The target is L-aspartate-beta-decarboxylase from Pseudomonadota.

Target sequence: MDLEDNYKEACKRIIRERFNTLYENMGITVEEDKDRVDYYTLLELDTLGGKLYGDEFVEWFKASNKGKDFLFRLAHETGVILLPGKGFDVVHASVRVSLANLTHHEYELIGRETRRVLDEYFQEFMAQ

Starting minibinder sequence: SLDRPLIPGFDRGSIPLPDGRTIILAQPADPASRAEQRRLVREVIRRFPDVAPAFRRALELLQ

All structures and binding outcomes here are computed predictions, not measurements.

Does asparagine in place of binder Arg21 strengthen or weaken the complex with the target?

Prediction: It strengthens it. In this loop, arginine hydrogen-bonds to the backbone of target His76. Asparagine bonds to the backbone of target Glu77 instead and rests against Thr78. A short amide may fit this stretch better than a long, flexible side chain. This mutant becomes the reference, the design on which further replacements are made.

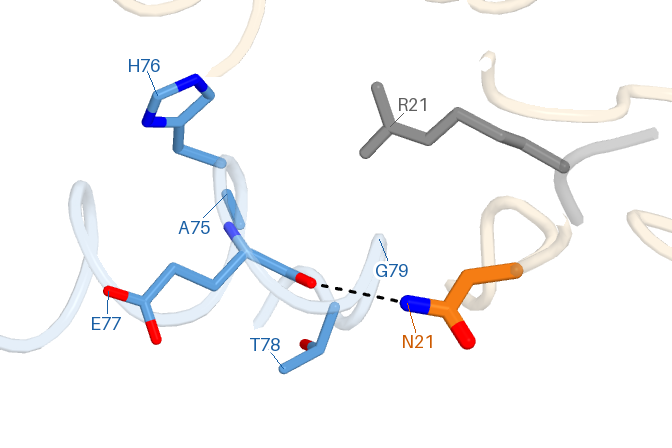
Asparagine (new, orange) in place of Arg21 (old, gray), near target His76, Glu77 and Thr78 (blue). These views use one predicted model apiece and draw its polar contacts as dashes; the text counts only contacts that most of the models share.

Will phenylalanine in place of Leu6 let the binder engage the target more strongly?

Prediction: No, less strongly. The loop leucine touches target Tyr39 and Ala100. Phenylalanine keeps Ala100 and adds a backbone hydrogen bond there, but loses Tyr39, perhaps because a rigid ring settles less easily. Leu6 stays.

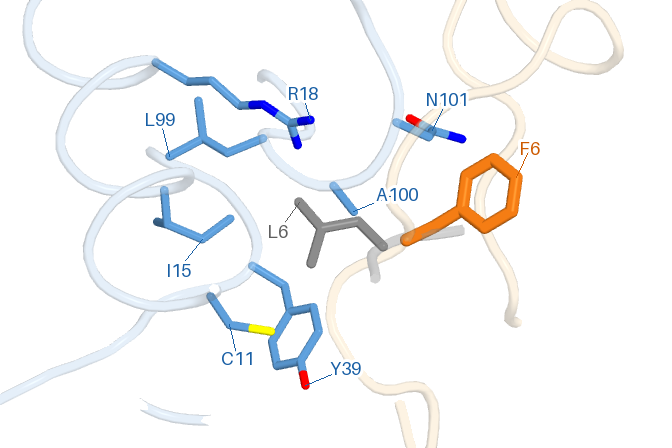
Phenylalanine in place of Leu6, near target Tyr39 and Ala100.

Can a mutant with valine in place of Asn21, histidine in place of Arg47 and alanine in place of Phe48 out-bind the reference?

Prediction: No, it falls far short. Valine gives up Asn21's contacts with target Glu77 and Thr78. Histidine, in the first helix, still touches target Phe72 but loses the salt bridge to Asp69. Alanine retains target His76 but no longer reaches Phe72. Any of these losses could contribute, and the reference stands.

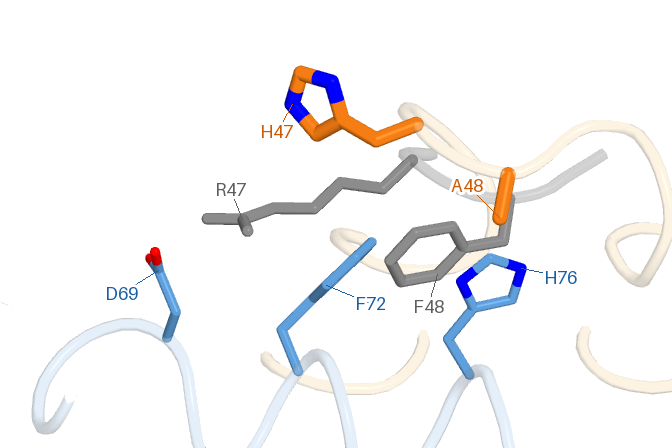
Histidine in place of Arg47 and alanine in place of Phe48, near target Asp69, Phe72 and His76.

Could phenylalanine in place of Leu6, serine in place of Ile7 and glutamine in place of Leu40 give the binder a tighter hold?

Prediction: No, a much looser hold. The binder shifts, with Phe6 now against target Cys11, Ile14, Ile15 and Tyr39, and Ser7 only grazing Ala100. In the first helix, position 40 trades target Leu71 for Pro84 and Phe88. Binder Ile24 loses its backbone bond to target Gly79, and Asn21 leaves Glu77 and Thr78. The blame cannot be apportioned, and none of the replacements is kept.

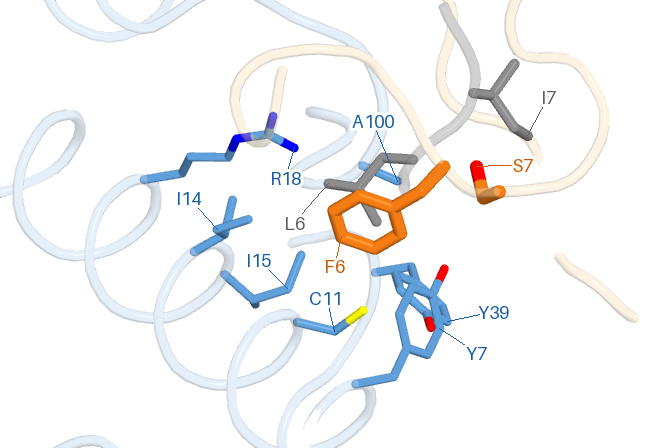
Phenylalanine in place of Leu6 and serine in place of Ile7, near target Ile14, Tyr39 and Ala100.

Do phenylalanine in place of Leu2, glutamine in place of Pro5 and aspartate in place of Glu43 give this binder better affinity than the reference has?

Prediction: No, much poorer affinity. Leu2 only brushes the target, whereas Phe2 lies against target Ile14 and bonds through its backbone to Arg18. Gln5 reaches target Asn101, and Asp43 keeps Phe72. These contacts do not explain the decline. The mutant is dropped.

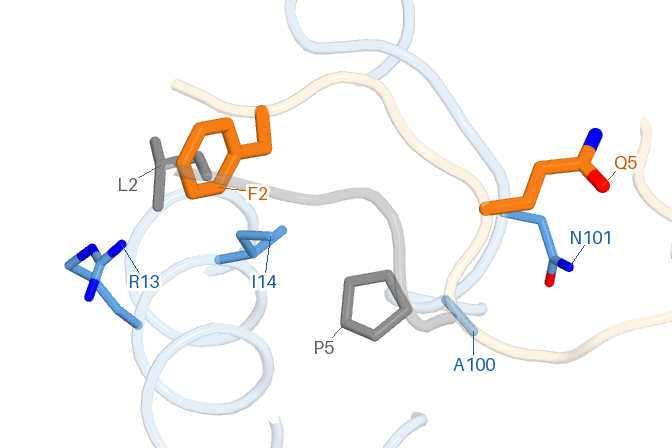
Phenylalanine in place of Leu2 and glutamine in place of Pro5, near target Ile14 and Asn101, with the old binder overlaid on the new pose.

Does leucine in place of Pro5 strengthen or weaken the complex?

Prediction: It weakens it greatly. Proline has no lasting target contact, while leucine meets target Ile14 and forms a backbone bond to Arg18. However, binder Asn21 loses target Glu77 and Thr78. Both mutants lacking Pro5 fare badly, so its ring may help shape the loop. Pro5 stays.

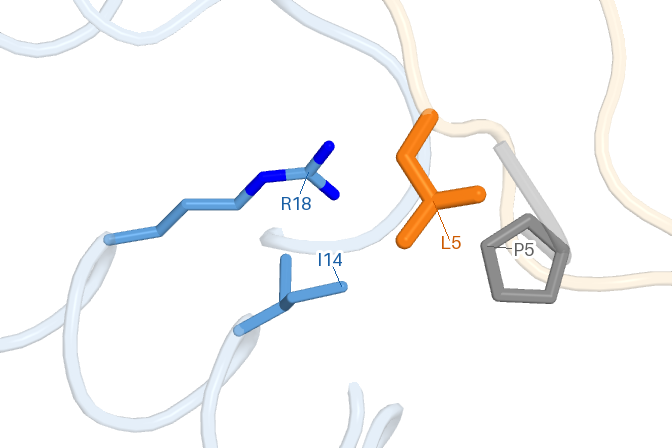
Leucine in place of Pro5, near target Ile14 and Arg18, with the old binder overlaid on the new pose.

Will glutamine in place of Phe48 let the binder engage the target more strongly?

Prediction: No, far less strongly. Phenylalanine, between the binder's helices, lies against the rings of target Phe72 and His76. The mutant cannot be placed reliably, so its contacts are unknown. Together with the earlier alanine mutant, this suggests that a large nonpolar ring matters here. Phe48 stays.

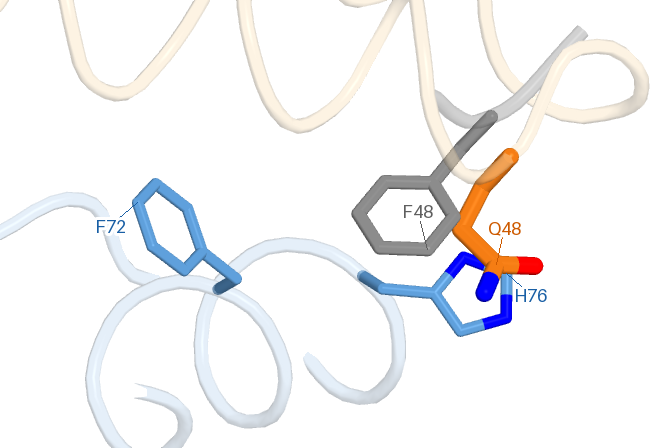
Glutamine in place of Phe48, near target Phe72 and His76.

Can the mutant with isoleucine in place of Pro28 out-bind the reference?

Prediction: No, it falls well short. Proline skims target Leu83, while isoleucine sits against both Leu83 and Ser98. Yet binder Asn21 loses target Glu77 and Thr78, and binder Ala26 loses target Leu102. Removing proline's restraint may unsettle the loop, and Pro28 is retained.

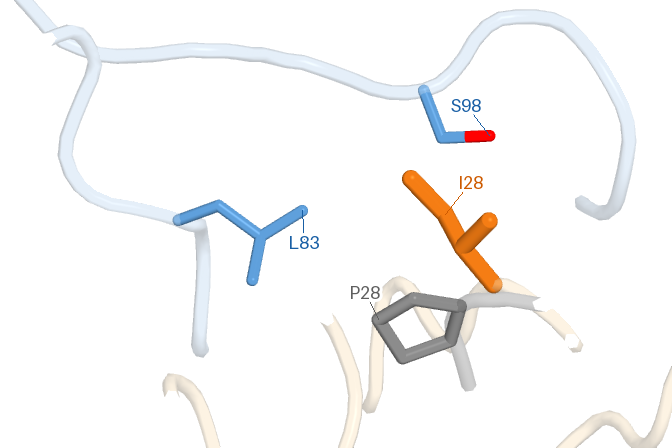
Isoleucine in place of Pro28, near target Leu83 and Ser98.

Could proline in place of Leu2 give the binder a tighter hold?

Prediction: No, a much looser hold. Leucine's light touch on target Arg13, Ile14 and Glu17 gives way to a backbone bond with Arg18, and binder Asn21 again loses its partners. Proline may constrain the chain's tip awkwardly, though the local contacts explain little. Leu2 stays.

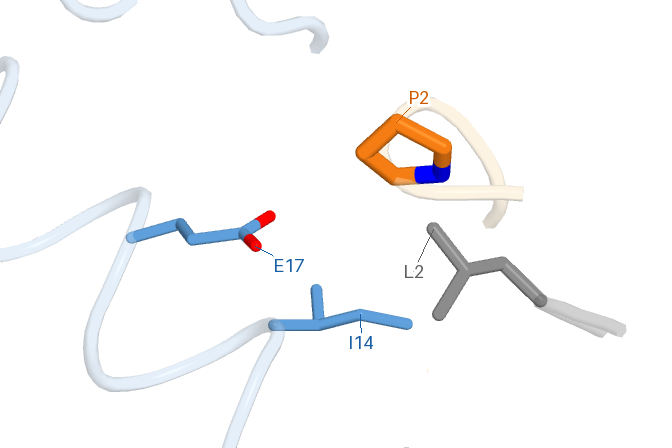
Proline in place of Leu2, near target Ile14 and Glu17, with the old binder overlaid on the new pose.

Does tyrosine in place of Asp50 give this binder better affinity than the reference has?

Prediction: No, much poorer affinity. Aspartate, in the second helix, hydrogen-bonds to target His76. Tyrosine does too, and also bonds to that residue's backbone, so the contacts offer no clear cause. A small acid may simply suit histidine better. Asp50 stays.

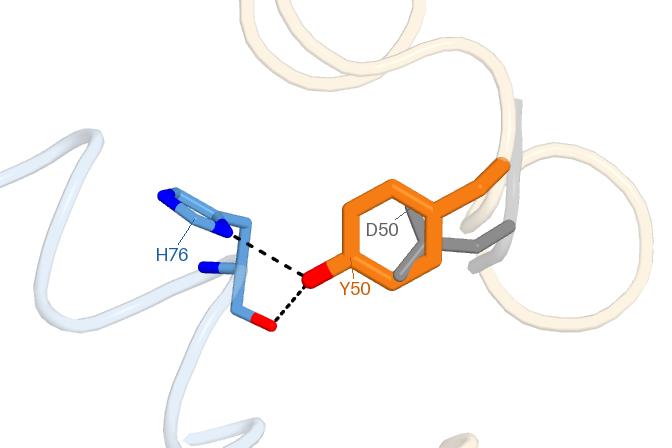
Tyrosine in place of Asp50, near target His76.

Do glutamine in place of Asp19, glycine in place of Arg39 and alanine in place of Val41 strengthen or weaken the complex?

Prediction: They weaken it greatly. Gln19 loses aspartate's faint contact with target Glu77, and Ala41 hardly reaches target Ile81, which valine covers. Position 39 has no stable contact either way, but glycine could loosen the first helix. Binder Asn21 also loses its partners. The causes cannot be separated, and the reference stands.

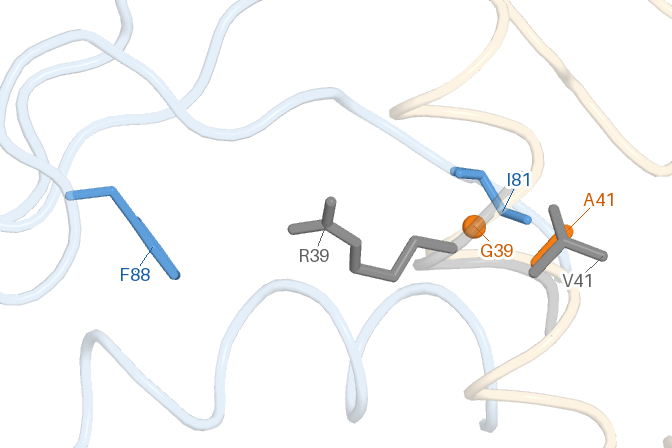
Glycine in place of Arg39 and alanine in place of Val41, near target Ile81 and Phe88.

Will serine in place of Leu17, leucine in place of Thr22 and valine in place of Leu25 let the binder engage the target more strongly?

Prediction: No, far less strongly. Ser17 loses a marginal contact with target Thr78 and Gly79, and position 22 remains peripheral. Val25 keeps target Ile81 and adds a backbone bond to Asn101. Binder Asn21 comes away from the target, hinting at a disturbed loop. None of the three is kept.

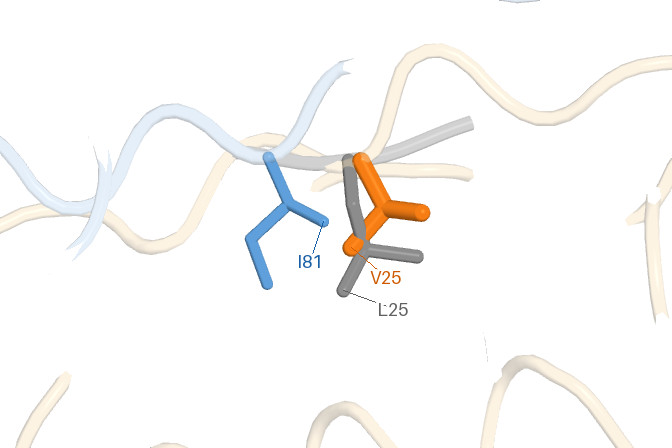
Valine in place of Leu25, near target Ile81.

Can the mutant with asparagine in place of Asp19 out-bind the reference?

Prediction: Yes, it can. Aspartate only grazes target Glu77, whereas asparagine hydrogen-bonds to its backbone, and binder Asn21 moves its own bond to the backbone of target Thr78. The amide is about the same size as the acid, but it can donate a hydrogen bond and puts no negative charge beside glutamate, which probably helps. This mutant becomes the reference.

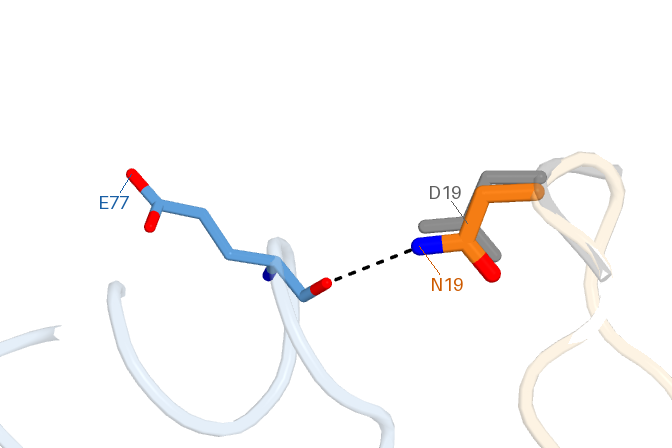
Asparagine in place of Asp19, near target Glu77.

Could glycine in place of Gln27 give the binder a tighter hold?

Prediction: No, the hold stays similar. Glutamine brushes target Asn101, while glycine bonds to it through the backbone. Binder Arg12 gains a salt bridge to target Glu106, but binder Ile24 and Ala26 lose some packing. Gains and losses may cancel, and the reference is unchanged.

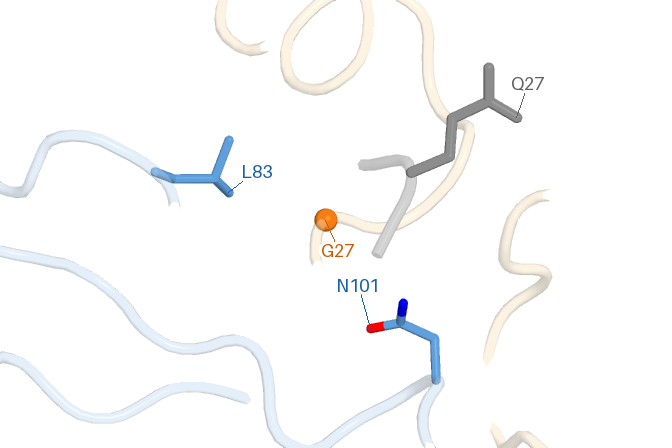
Glycine in place of Gln27, near target Leu83 and Asn101.

Does arginine in place of Leu6 give this binder better affinity than the reference has?

Prediction: No, about equal affinity. In this reference, leucine touches target Ile15 and shares a backbone bond with Ala100. Arginine exchanges these for a salt bridge to target Glu106, apparently an even trade. Leu6 stays.

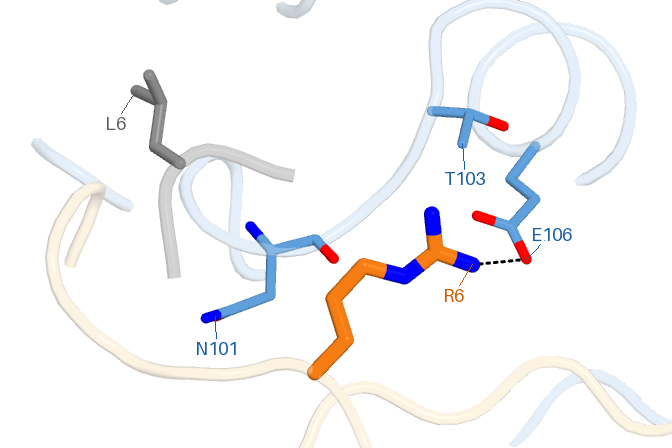
Arginine in place of Leu6, near target Asn101, Thr103 and Glu106, with the old binder overlaid on the new pose.

Do glycine in place of Gln27, methionine in place of Gln37 and threonine in place of Leu40 strengthen or weaken the complex?

Prediction: They strengthen it. Gly27 again bonds to target Asn101. In the first helix, position 37 moves from target Leu83 to Ile81, a natural partner for nonpolar methionine. Leu40 makes only glancing contacts in the reference, but the smaller threonine nestles against target Leu71, Phe72 and Ile81. Since glycine alone ties, the helix replacements probably contribute, though neither is tested alone. All three enter the reference.

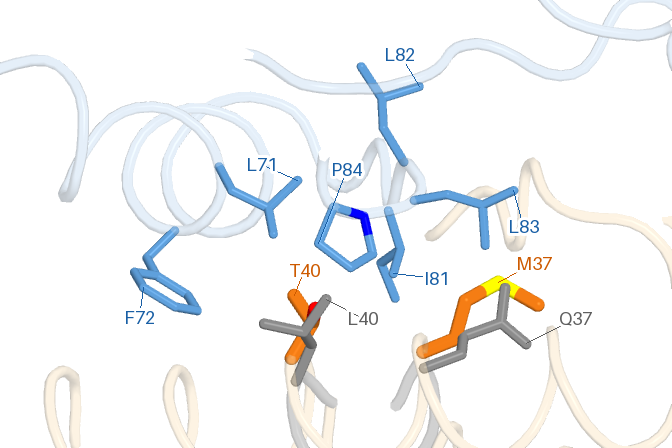
Methionine in place of Gln37 and threonine in place of Leu40, near target Leu71, Phe72, Ile81 and Leu83.

Will isoleucine in place of Leu2 let the binder engage the target more strongly?

Prediction: No, about as strongly. Leucine now lies against target Ile14, whereas isoleucine leans on Glu17. Both keep the backbone bond to target Arg18, so the side chain's exact partner seems unimportant. Leu2 stays.

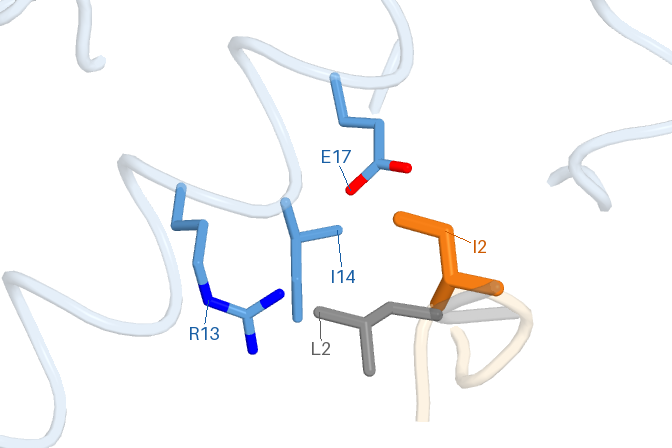
Isoleucine in place of Leu2, near target Arg13, Ile14 and Glu17.

Can the mutant with glutamate in place of Leu2 out-bind the reference?

Prediction: No, it ties. Glutamate gives up target Ile14 but retains the backbone bond to Arg18. Nonpolar packing thus seems dispensable here, although the proline mutant shows that this bond alone is no guarantee. The reference is unchanged.

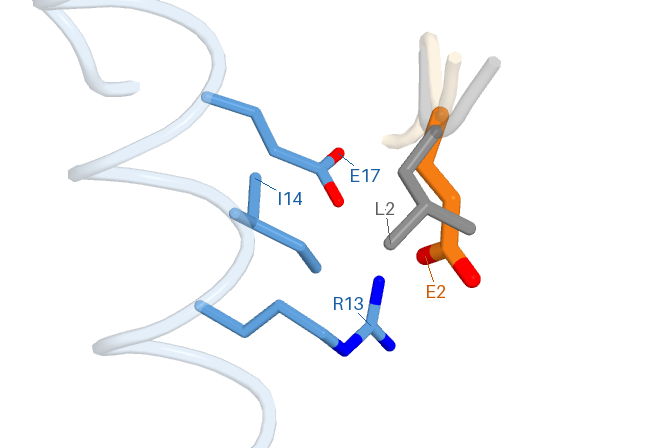
Glutamate in place of Leu2, near target Arg13, Ile14 and Glu17.

Could arginine in place of Leu25, aspartate in place of Glu36 and isoleucine in place of Arg47 give the binder a tighter hold?

Prediction: No, a much looser hold. Arg25 only skims target Ile81, which leucine packs against. The shorter Asp36 keeps target Pro84 but loses the salt bridge to Arg96, and Ile47 keeps target Phe72 but loses the one to Asp69. Each loss is a plausible cause, and the mutant is dropped.

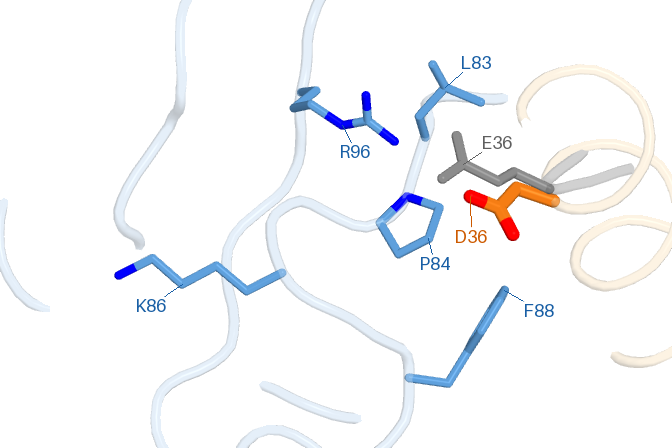
Aspartate in place of Glu36, near target Pro84 and Arg96.

The best design overall carries Asn19, Asn21, Gly27, Met37 and Thr40. It is predicted to bind far better than the starting design, with a confidently modelled interface.

Final sequence: SLDRPLIPGFDRGSIPLPNGNTIILAGPADPASRAEMRRTVREVIRRFPDVAPAFRRALELLQ

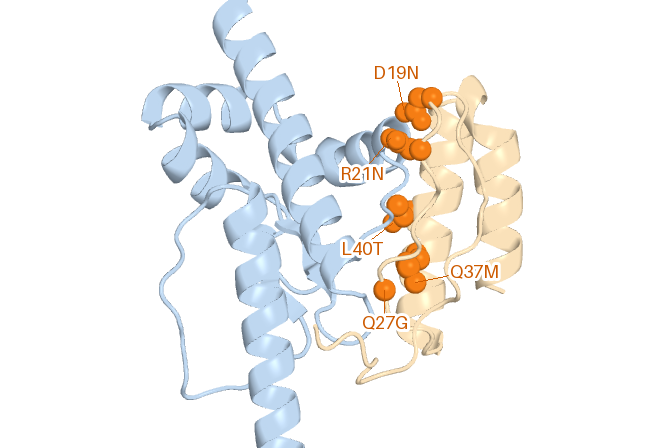
The whole final complex, with the target pale blue, the binder pale orange and the side chains that differ from the start as orange spheres.

The predictions favor a binder that pairs its backbone, at Ile24 and Ala26, with target Gly79 and Ile81, and offers short, neutral amides at 19 and 21 to the target backbone around Glu77. They favor covering target Leu71, Phe72, His76 and Ile81 with the aromatic Phe48, the nonpolar Leu25, Met37 and Val41, and a compact Thr40, while Asp50 bonds to His76. Long charged side chains, Glu36 and Arg47, reach target Arg96 and Asp69, though their value is never tested singly. Binder positions 2 and 6 accept some charged replacements with little predicted change.

The predictions argue against proline at 2, phenylalanine at 6, tyrosine at 50, and giving up Pro5, Pro28 or Phe48. Added local contacts are a poor guide by themselves, since several mutants gain them while Asn21 slips off the target and predicted binding falls.